Sequence variants of a minibinder against a Bacteroidota sigma-70 factor

The target is a DNA-directed RNA polymerase sigma-70 factor from Bacteroidota.

Target sequence: MQPLAAIQERISCGDEQALAELCRLLHRKLEQFAHTLVRSRELAEEIVEDVFVKLWYNRQHITTIDNLSVYLYVAVKNQSLNTLSRKAKELVTASYDQLDITLTHTTADPHDQLVSAEMMQRMYDVVEALPPRCKMIFKLIREDGLSYKEVASILSISVNTIDAQMAIAVKRIAAALELTRPQKLF

Starting binder sequence: SLMTRQEVRDTLGELYDAVAAASAADRKIRAGEGSLAENKRRYRYYRERAGRLYQRVKAQAELQQ

Folding the sequences together gives this model.
């Protein structure tokens, strides 16, 4: 897999294939992030498309960007916030397609050493039920693979705040796994 | 074996990752995407990994009761 710096250089030279590669890497992640903010799948898609169009128009300056992933997440956040200030916030609780996780194989799992399909579903349900900021931070770290420092930069919060939110998420996950005294684990 | 608080947090994060990977493999199996044999191997691998990680955290919780 080509590192982002190499993709970034190719885009600056007008290589449309490099832009397509970047989209394949980040488009879904950026849409999920936008969706947590705007609570509309359609708006989230439009925001991300607009961010990529703007990146392409300014491609000759792309090599001046130190961390392209962080740059794109910040751009999506800013565009999402601008969209929210224009439109009234909808009373739609955004439900990610991850509620449609289909570990529904009904084969009984008789062994404690294997996580059952029910336990796996419980873990996903707990993450989806996290408070919105906590869920966003947890998914950026665990699903999107961003570092604490990257998330701190994207969200304009401290690393200590991220650590506290991750602790909350982990405690909720431990409770969902029916572990006793989750506080003692942490 | 005793784990630090940070090791417990890391292990629970890895457990989530393993569950997510097992789910992704299962989705591909159900959708008929990619190699069936490879996706079945990935599903089994990550489900077993999730079980091992869960047992580590469960053992730690029981020692602290």
């Amino acid at each position: 897999m080509q590192p982002l710096a190499a993709i970034q250089e190719r885009i600056s030279c007008g290589d449309e294939q490099a832009l397509a590669e970047l989209c394949r890497l980040l488009h879904r992640k950026l849409e999920q992030f936008a969706h947590t903010l705007v609570r509309s799948r359609e708006l989230a898609e439009e925001i991300v498309e607009d961010v990529f169009v703007k990146l392409w128009y300014n491609r000759q300056h792309i090599t001046t960007i130190d961390n392209l992933s962080v740059y794109l997440y910040v751009a999506v956040k800013n565009q999402s916030l601008n969209t929210l200030s224009r439109k009234a916030k909808e009373l739609v609780t955004a439900s990610y397609d991850q509620l449609d996780i289909t570990l529904t194989h009904t084969t009984a799992d008789p062994h404690d050493q294997l996580v059952s399909a029910e336990m796996m579903q419980r873990m996903y349900d707990v993450v989806e039920a996290l408070p919105p900021r906590c869920k966003m931070i947890f998914k950026l770290i665990r699903e999107d693979g961003l570092s604490y420092k990257e998330v701190a930069s994207i969200l304009s919060i401290s690393v200590n705040t991220i650590d506290a939110q991750m602790a909350i998420a982990v405690k909720r996950i431990a409770a969902a796994l029916e572990l006793t005294r989750p506080q003692k684990l942490f | 074996s005793l784990m630090t608080r940070q090791e417990v947090r890391d292990t629970l994060g890895e457990l989530y990752d393993a569950v997510a990977a097992a789910s992704a493999a299962d989705r591909k199996i159900r959708a008929g995407e990619g190699s069936l044999a490879e996706n079945k191997r990935r599903y089994r691998y990550y489900r077993e990994r999730a079980g091992r990680l869960y047992q580590r955290v469960k053992a730690q919780a029981e020692l602290q009761q």

The structures and binding changes described for each variant are computed predictions rather than measurements.

The first step, R47V, replaces an arginine in binder helix 2 that rests against target M120. The replacement is of interest because it is predicted to impair binding, and the starting design remains the parent sequence. The variant cannot be placed reliably on the target, so its contacts are unknown. Valine is short and β-branched, and may cost both reach and helix stability.

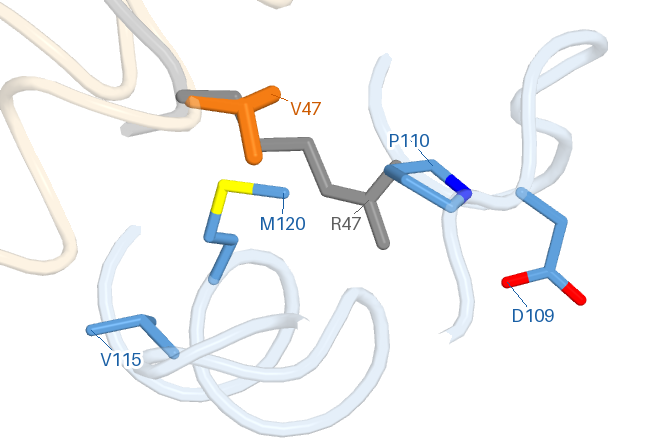
R47V, with the old side chain in gray, the new one in orange, and target D109, P110, V115 and M120 in blue. The close-ups each come from a single predicted structure, whose polar contacts are dashed; a bond that most other predictions lack is treated as absent in the text.

L12Y alters a helix 1 leucine that lies against target V170 and F186. Predicted binding by this variant far surpasses that of the parent sequence, and L12Y is carried forward. The binder shifts, with Y12 meeting target V170, I173 and A174. The aromatic ring probably covers this nonpolar helix face more fully than leucine can.

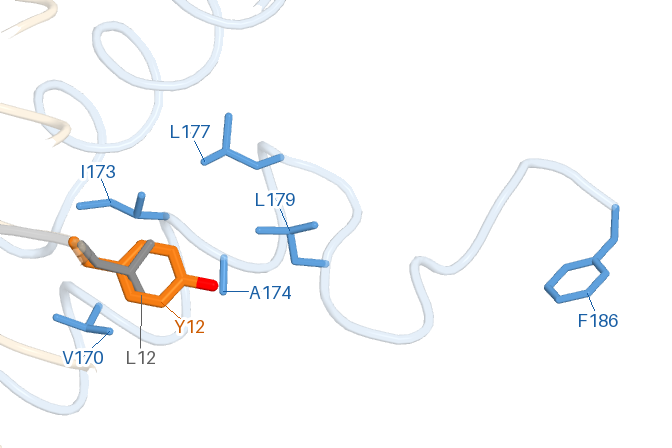
L12Y with target V170, I173, A174 and F186.

A22F enlarges a helix 1 alanine that has no consistent contact with the target. Relative to the parent sequence, it greatly weakens the modelled association and is not kept. F22 reaches target M120, the binder moves, and binder R9 gains contact with target M166. The bulky ring may push the helix out of a better position despite these added contacts.

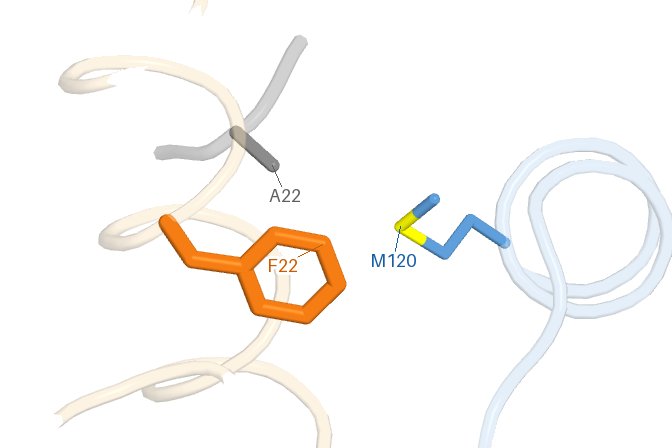
A22F with target M120.

Y16W replaces a helix 1 tyrosine that sits among target M123, Y124, V127, F138 and R142 and hydrogen bonds to E143. Compared with the parent sequence, it produces equivalent predicted binding, so Y16 stays. In a shifted complex, W16 keeps target M123, F138 and R142 and adds V170 and I173, but lacks the hydrogen bond. Binder R47 now meets target Q183 and the E178 backbone, while binder V19 leaves target M123. The gains and losses plausibly cancel.

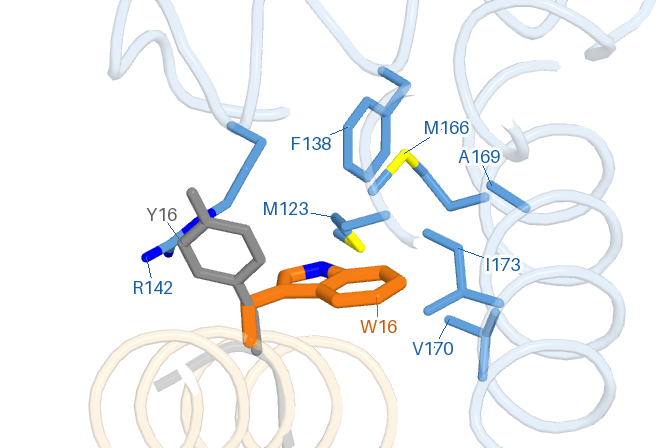
Y16W, with the old binder superimposed on the new pose, near target M123, F138, R142, V170 and I173.

The next step, Q6D, changes a helix 1 glutamine that only grazes target Y148 and D163. The point of note is that predicted binding hardly moves, and the parent sequence stands. The binder repositions, and D6 finds no regular partner. Losing so marginal a contact apparently costs little.

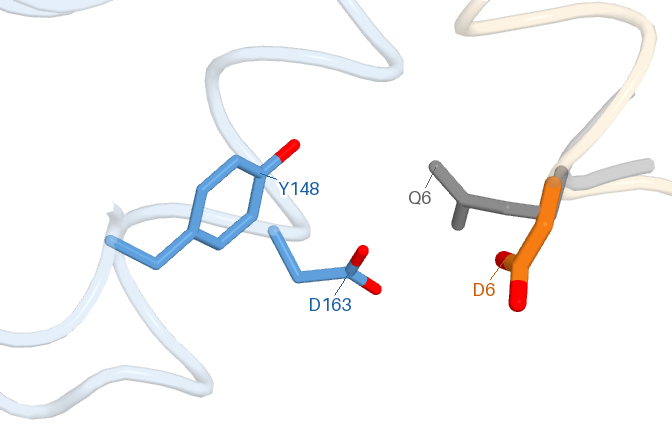
Q6D with target Y148 and D163.

Q6I puts isoleucine in place of the same glutamine at the fringe of target Y148 and D163. Computed binding trails that of the parent sequence by a wide margin, and Q6 is retained. As with aspartate, the binder shifts and the new residue makes no lasting contact, so contacts do not explain the difference. A β-branched side chain may be poorly accommodated in this part of the helix.

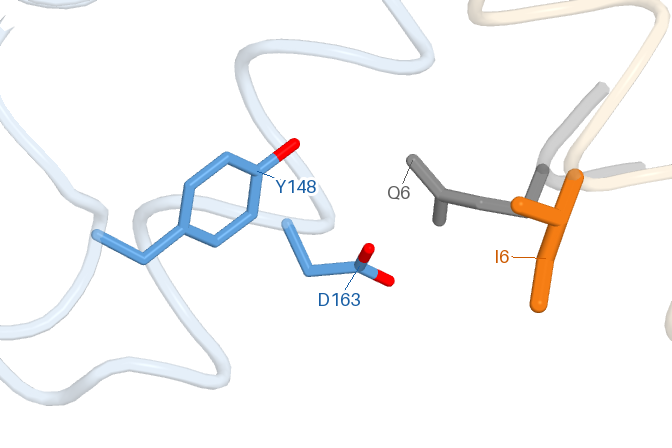
Q6I with target Y148 and D163.

A20M lengthens a helix 1 alanine that has no stable target contact in the current parent sequence. The replacement strengthens the predicted association and is carried forward alongside L12Y. The binder adjusts its position, and M20 brushes target Y124 and E143. Flexible methionine may fill space at the edge of the interface, although such light contact is only a partial explanation.

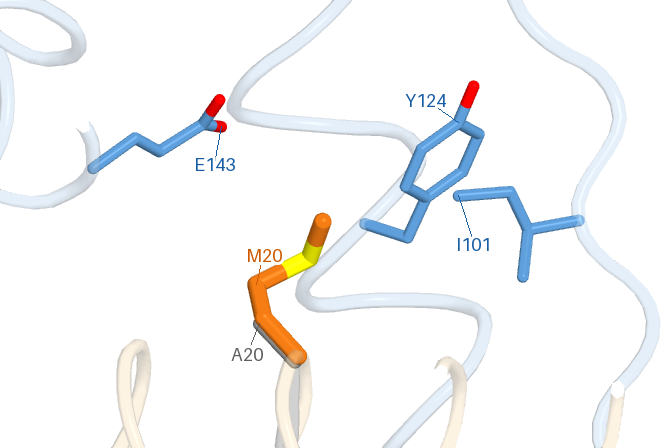
A20M with target I101, Y124 and E143.

L15V shortens a helix 1 leucine that contacts target M123. It produces looser predicted binding than the parent sequence and is set aside. V15 still touches target M123, but binder Y54, V57 and K58 all lose target L179. Leucine may therefore help maintain the packing that holds helix 2 against the target.

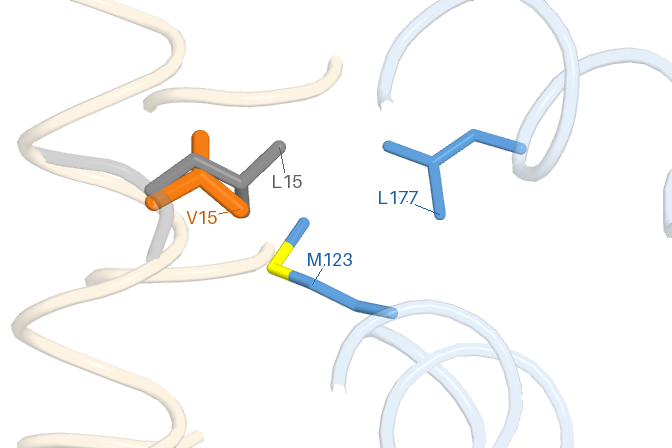
L15V with target M123 and L177.

R47I returns to the helix 2 arginine, which now lies against target L114 and hydrogen bonds to the V115 backbone. This step merits attention because it severely impairs modelled binding, and R47 stays. No dependable bound arrangement emerges for the variant. Like valine, isoleucine is β-branched and cannot form a side-chain hydrogen bond, and either property could be responsible.

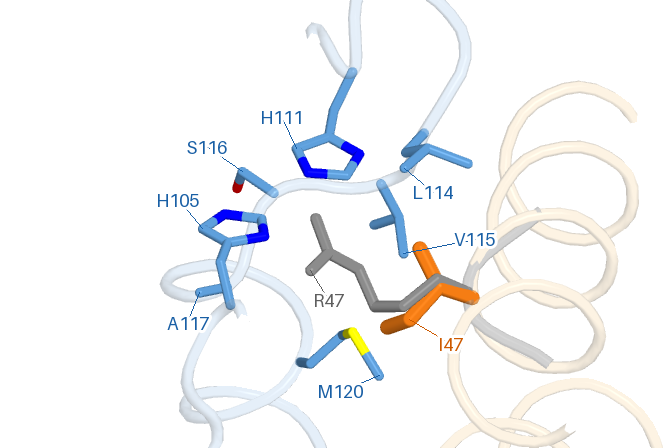
R47I, with the variant superimposed on the earlier design's pose, near target L114, V115, S116 and M120.

Q6M replaces the helix 1 glutamine, here in faint contact with target D163. Predicted binding resembles that of the parent sequence, which is unchanged. M6 lightly touches target Y148 and D163, while binder R9 gains a hydrogen bond to target Y148 and a contact with M166, without evident benefit. Tolerance of both methionine and aspartate suggests that the difficulty with isoleucine lies in its shape more than its hydrophobicity.

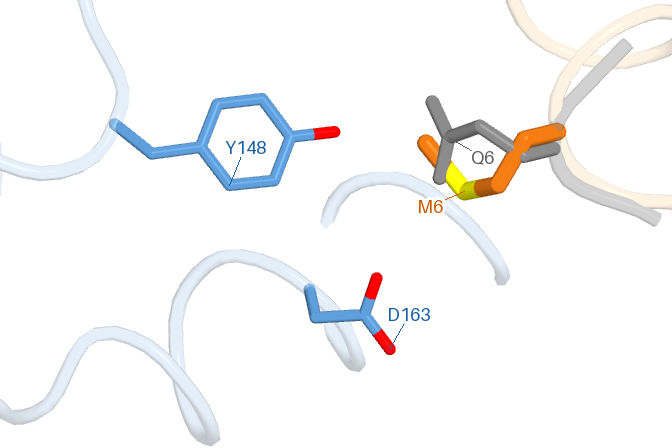
Q6M with target Y148 and D163.

D26E extends a helix 1 aspartate that hydrogen bonds to target T104. Relative to the parent sequence, it does not appreciably alter the computed association and is not adopted. E26 trades the hydrogen bond for glancing contacts with target L103, H105 and T106, which suggests that this bond contributes little.

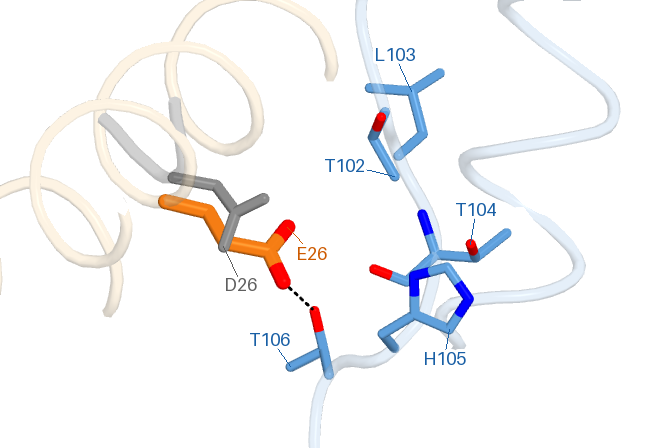
D26E with target L103, T104, H105 and T106.

R9I replaces a helix 1 arginine that forms a salt bridge with target D163 and leans on V170. It produces tighter predicted binding and joins L12Y/A20M in the parent sequence. I9 nestles among target M166, A167, V170 and F186. Binder R5 takes over the salt bridge and contacts target F186, and binder V8 gains target L185. A nonpolar side chain seems to suit this hydrophobic patch better, especially when a nearby arginine can supply the charge pairing.

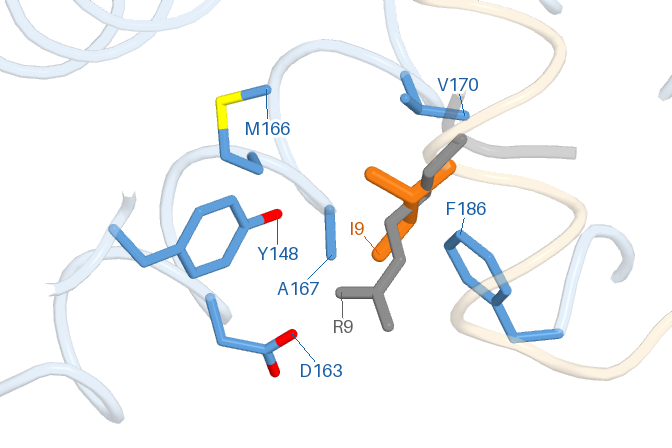
R9I with target D163, M166, A167, V170 and F186.

Y43R changes a helix 2 tyrosine that just reaches target H111. The step is informative in that predicted binding stays about level, and Y43 is retained. R43 has no persistent partner, and binder R47 loses its hydrogen bond to the target V115 backbone. Neither that bond nor the tyrosine contact appears essential.

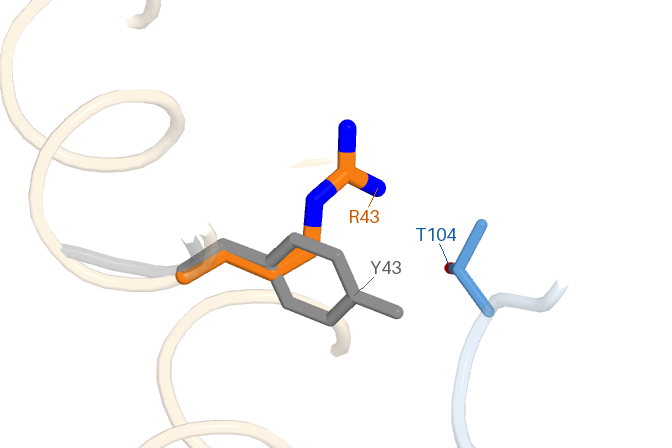
Y43R, with the old binder superimposed on the new pose, and target T104.

Q64A trims a glutamine at the end of helix 2 that hydrogen bonds to the backbone of target L185. Modelled binding is similar to that of the parent sequence, and the replacement is not kept. A64 only skims target K184 and L185. A hydrogen bond so near the ends of both chains is probably exposed to water and worth little.

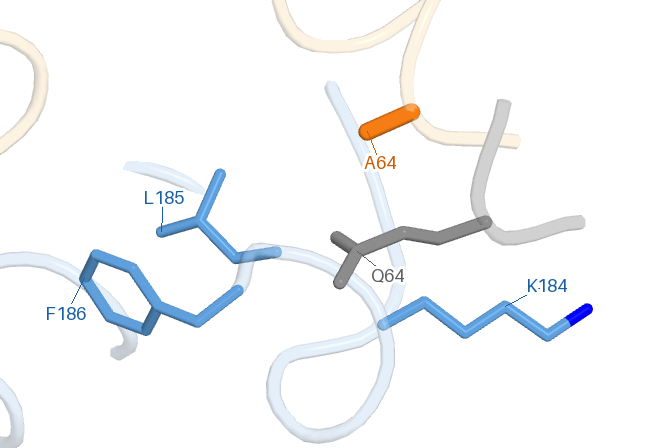
Q64A with target K184, L185 and F186.

I9N places a polar amide where the helix 1 isoleucine contacts target M166, A167, V170 and F186. Relative to the parent sequence, it weakens the predicted association, so I9 stays. N9 keeps only target V170. Binder R5 and V8 lose target F186, and V8 also loses target L185, while binder R47 and Q65 gain target D112 and R181, respectively. Asparagine is likely a poor match for the nonpolar patch, loosening the neighbouring packing as well.

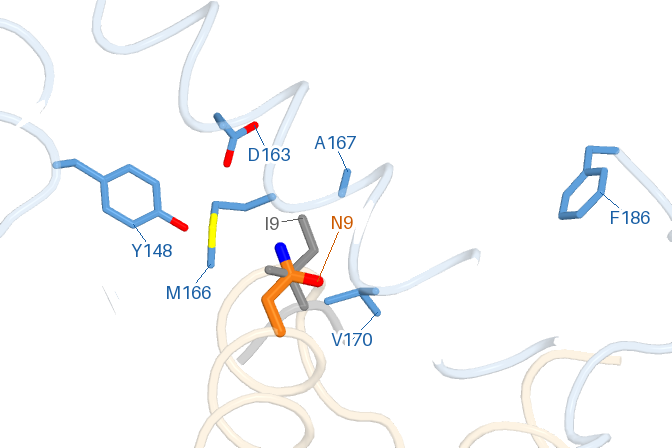
I9N with target M166, A167, V170 and F186.

R47E reverses the charge of the helix 2 arginine, which at this stage contacts target Q113 and M120 and hydrogen bonds to the V115 backbone. It produces computed binding equivalent to that of the parent sequence and is not carried forward. E47 hydrogen bonds to target S116, while binder V8 and A50 lose target L185 and V115, respectively. Taken with the valine and isoleucine results, this suggests that the position needs a long, polar, helix-compatible side chain rather than a positive charge.

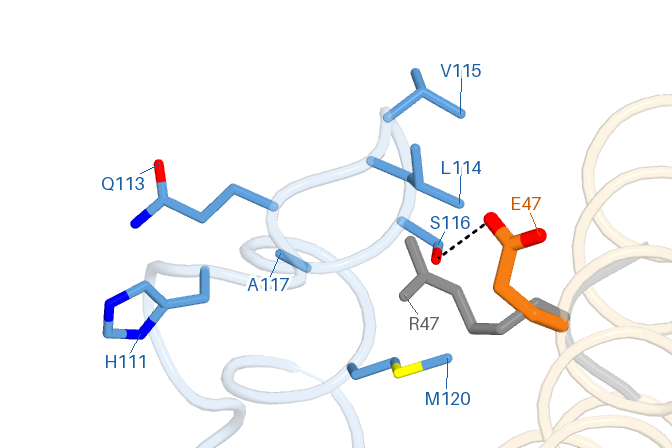
R47E with target Q113, V115, S116 and M120.

I9V removes one carbon from the helix 1 isoleucine seated against target M166, A167, V170 and F186. It is worth noting because predicted binding is essentially unmoved, and the parent sequence is kept. V9 holds target M166 and V170, binder R5 loses its salt bridge to target D163, and binder R47 gains target L114. Unlike asparagine, valine apparently preserves enough hydrophobic contact.

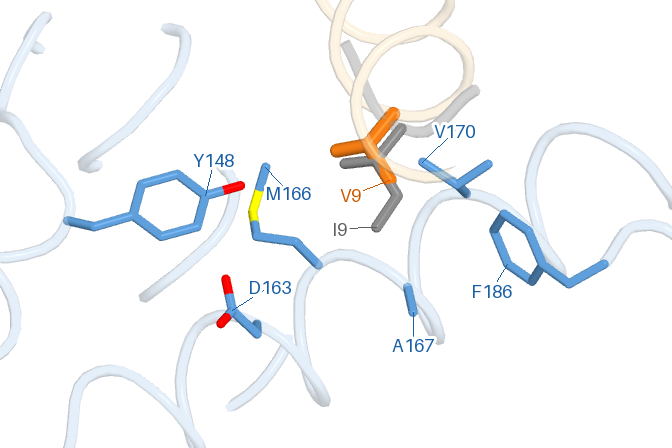
I9V with target D163, M166, A167, V170 and F186.

The best design overall is R9I/L12Y/A20M. It is predicted to bind far better than the starting design, and its interface is modelled with confidence.

Final binder sequence: SLMTRQEVIDTYGELYDAVMAASAADRKIRAGEGSLAENKRRYRYYRERAGRLYQRVKAQAELQQ

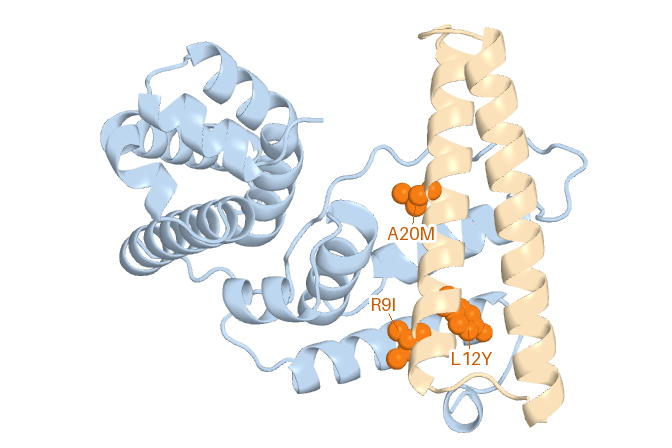
The whole final complex, with the target in pale blue, the binder in pale orange, and the R9I/L12Y/A20M side chains as orange spheres.

The predictions favor a binder whose helix 1 presents a largely hydrophobic face. Position 9 is best served by isoleucine or valine against target M166 and V170, and position 12 by tyrosine across target V170, I173 and A174. Leucine is preferred at position 15, beside target M123, and methionine at position 20, which rests on target Y124 in the final complex. Position 16 accepts either tyrosine or tryptophan against target M123, F138 and R142. Salt bridges border this face, linking binder R5, D17 and R30 to target D163, R142 and D109, respectively, although these binder residues are not varied directly.

On helix 2, binder Y54, V57, K58 and A61 gather around target L179, and position 47 favors a long polar residue, arginine or glutamate, that can hydrogen bond to the target loop at V115 or S116. Binder positions 26, 43 and 64 tolerate the replacements tried. The predictions argue against a bulky ring at position 22, arginine or asparagine at position 9, and β-branched side chains at positions 6, 15 and 47.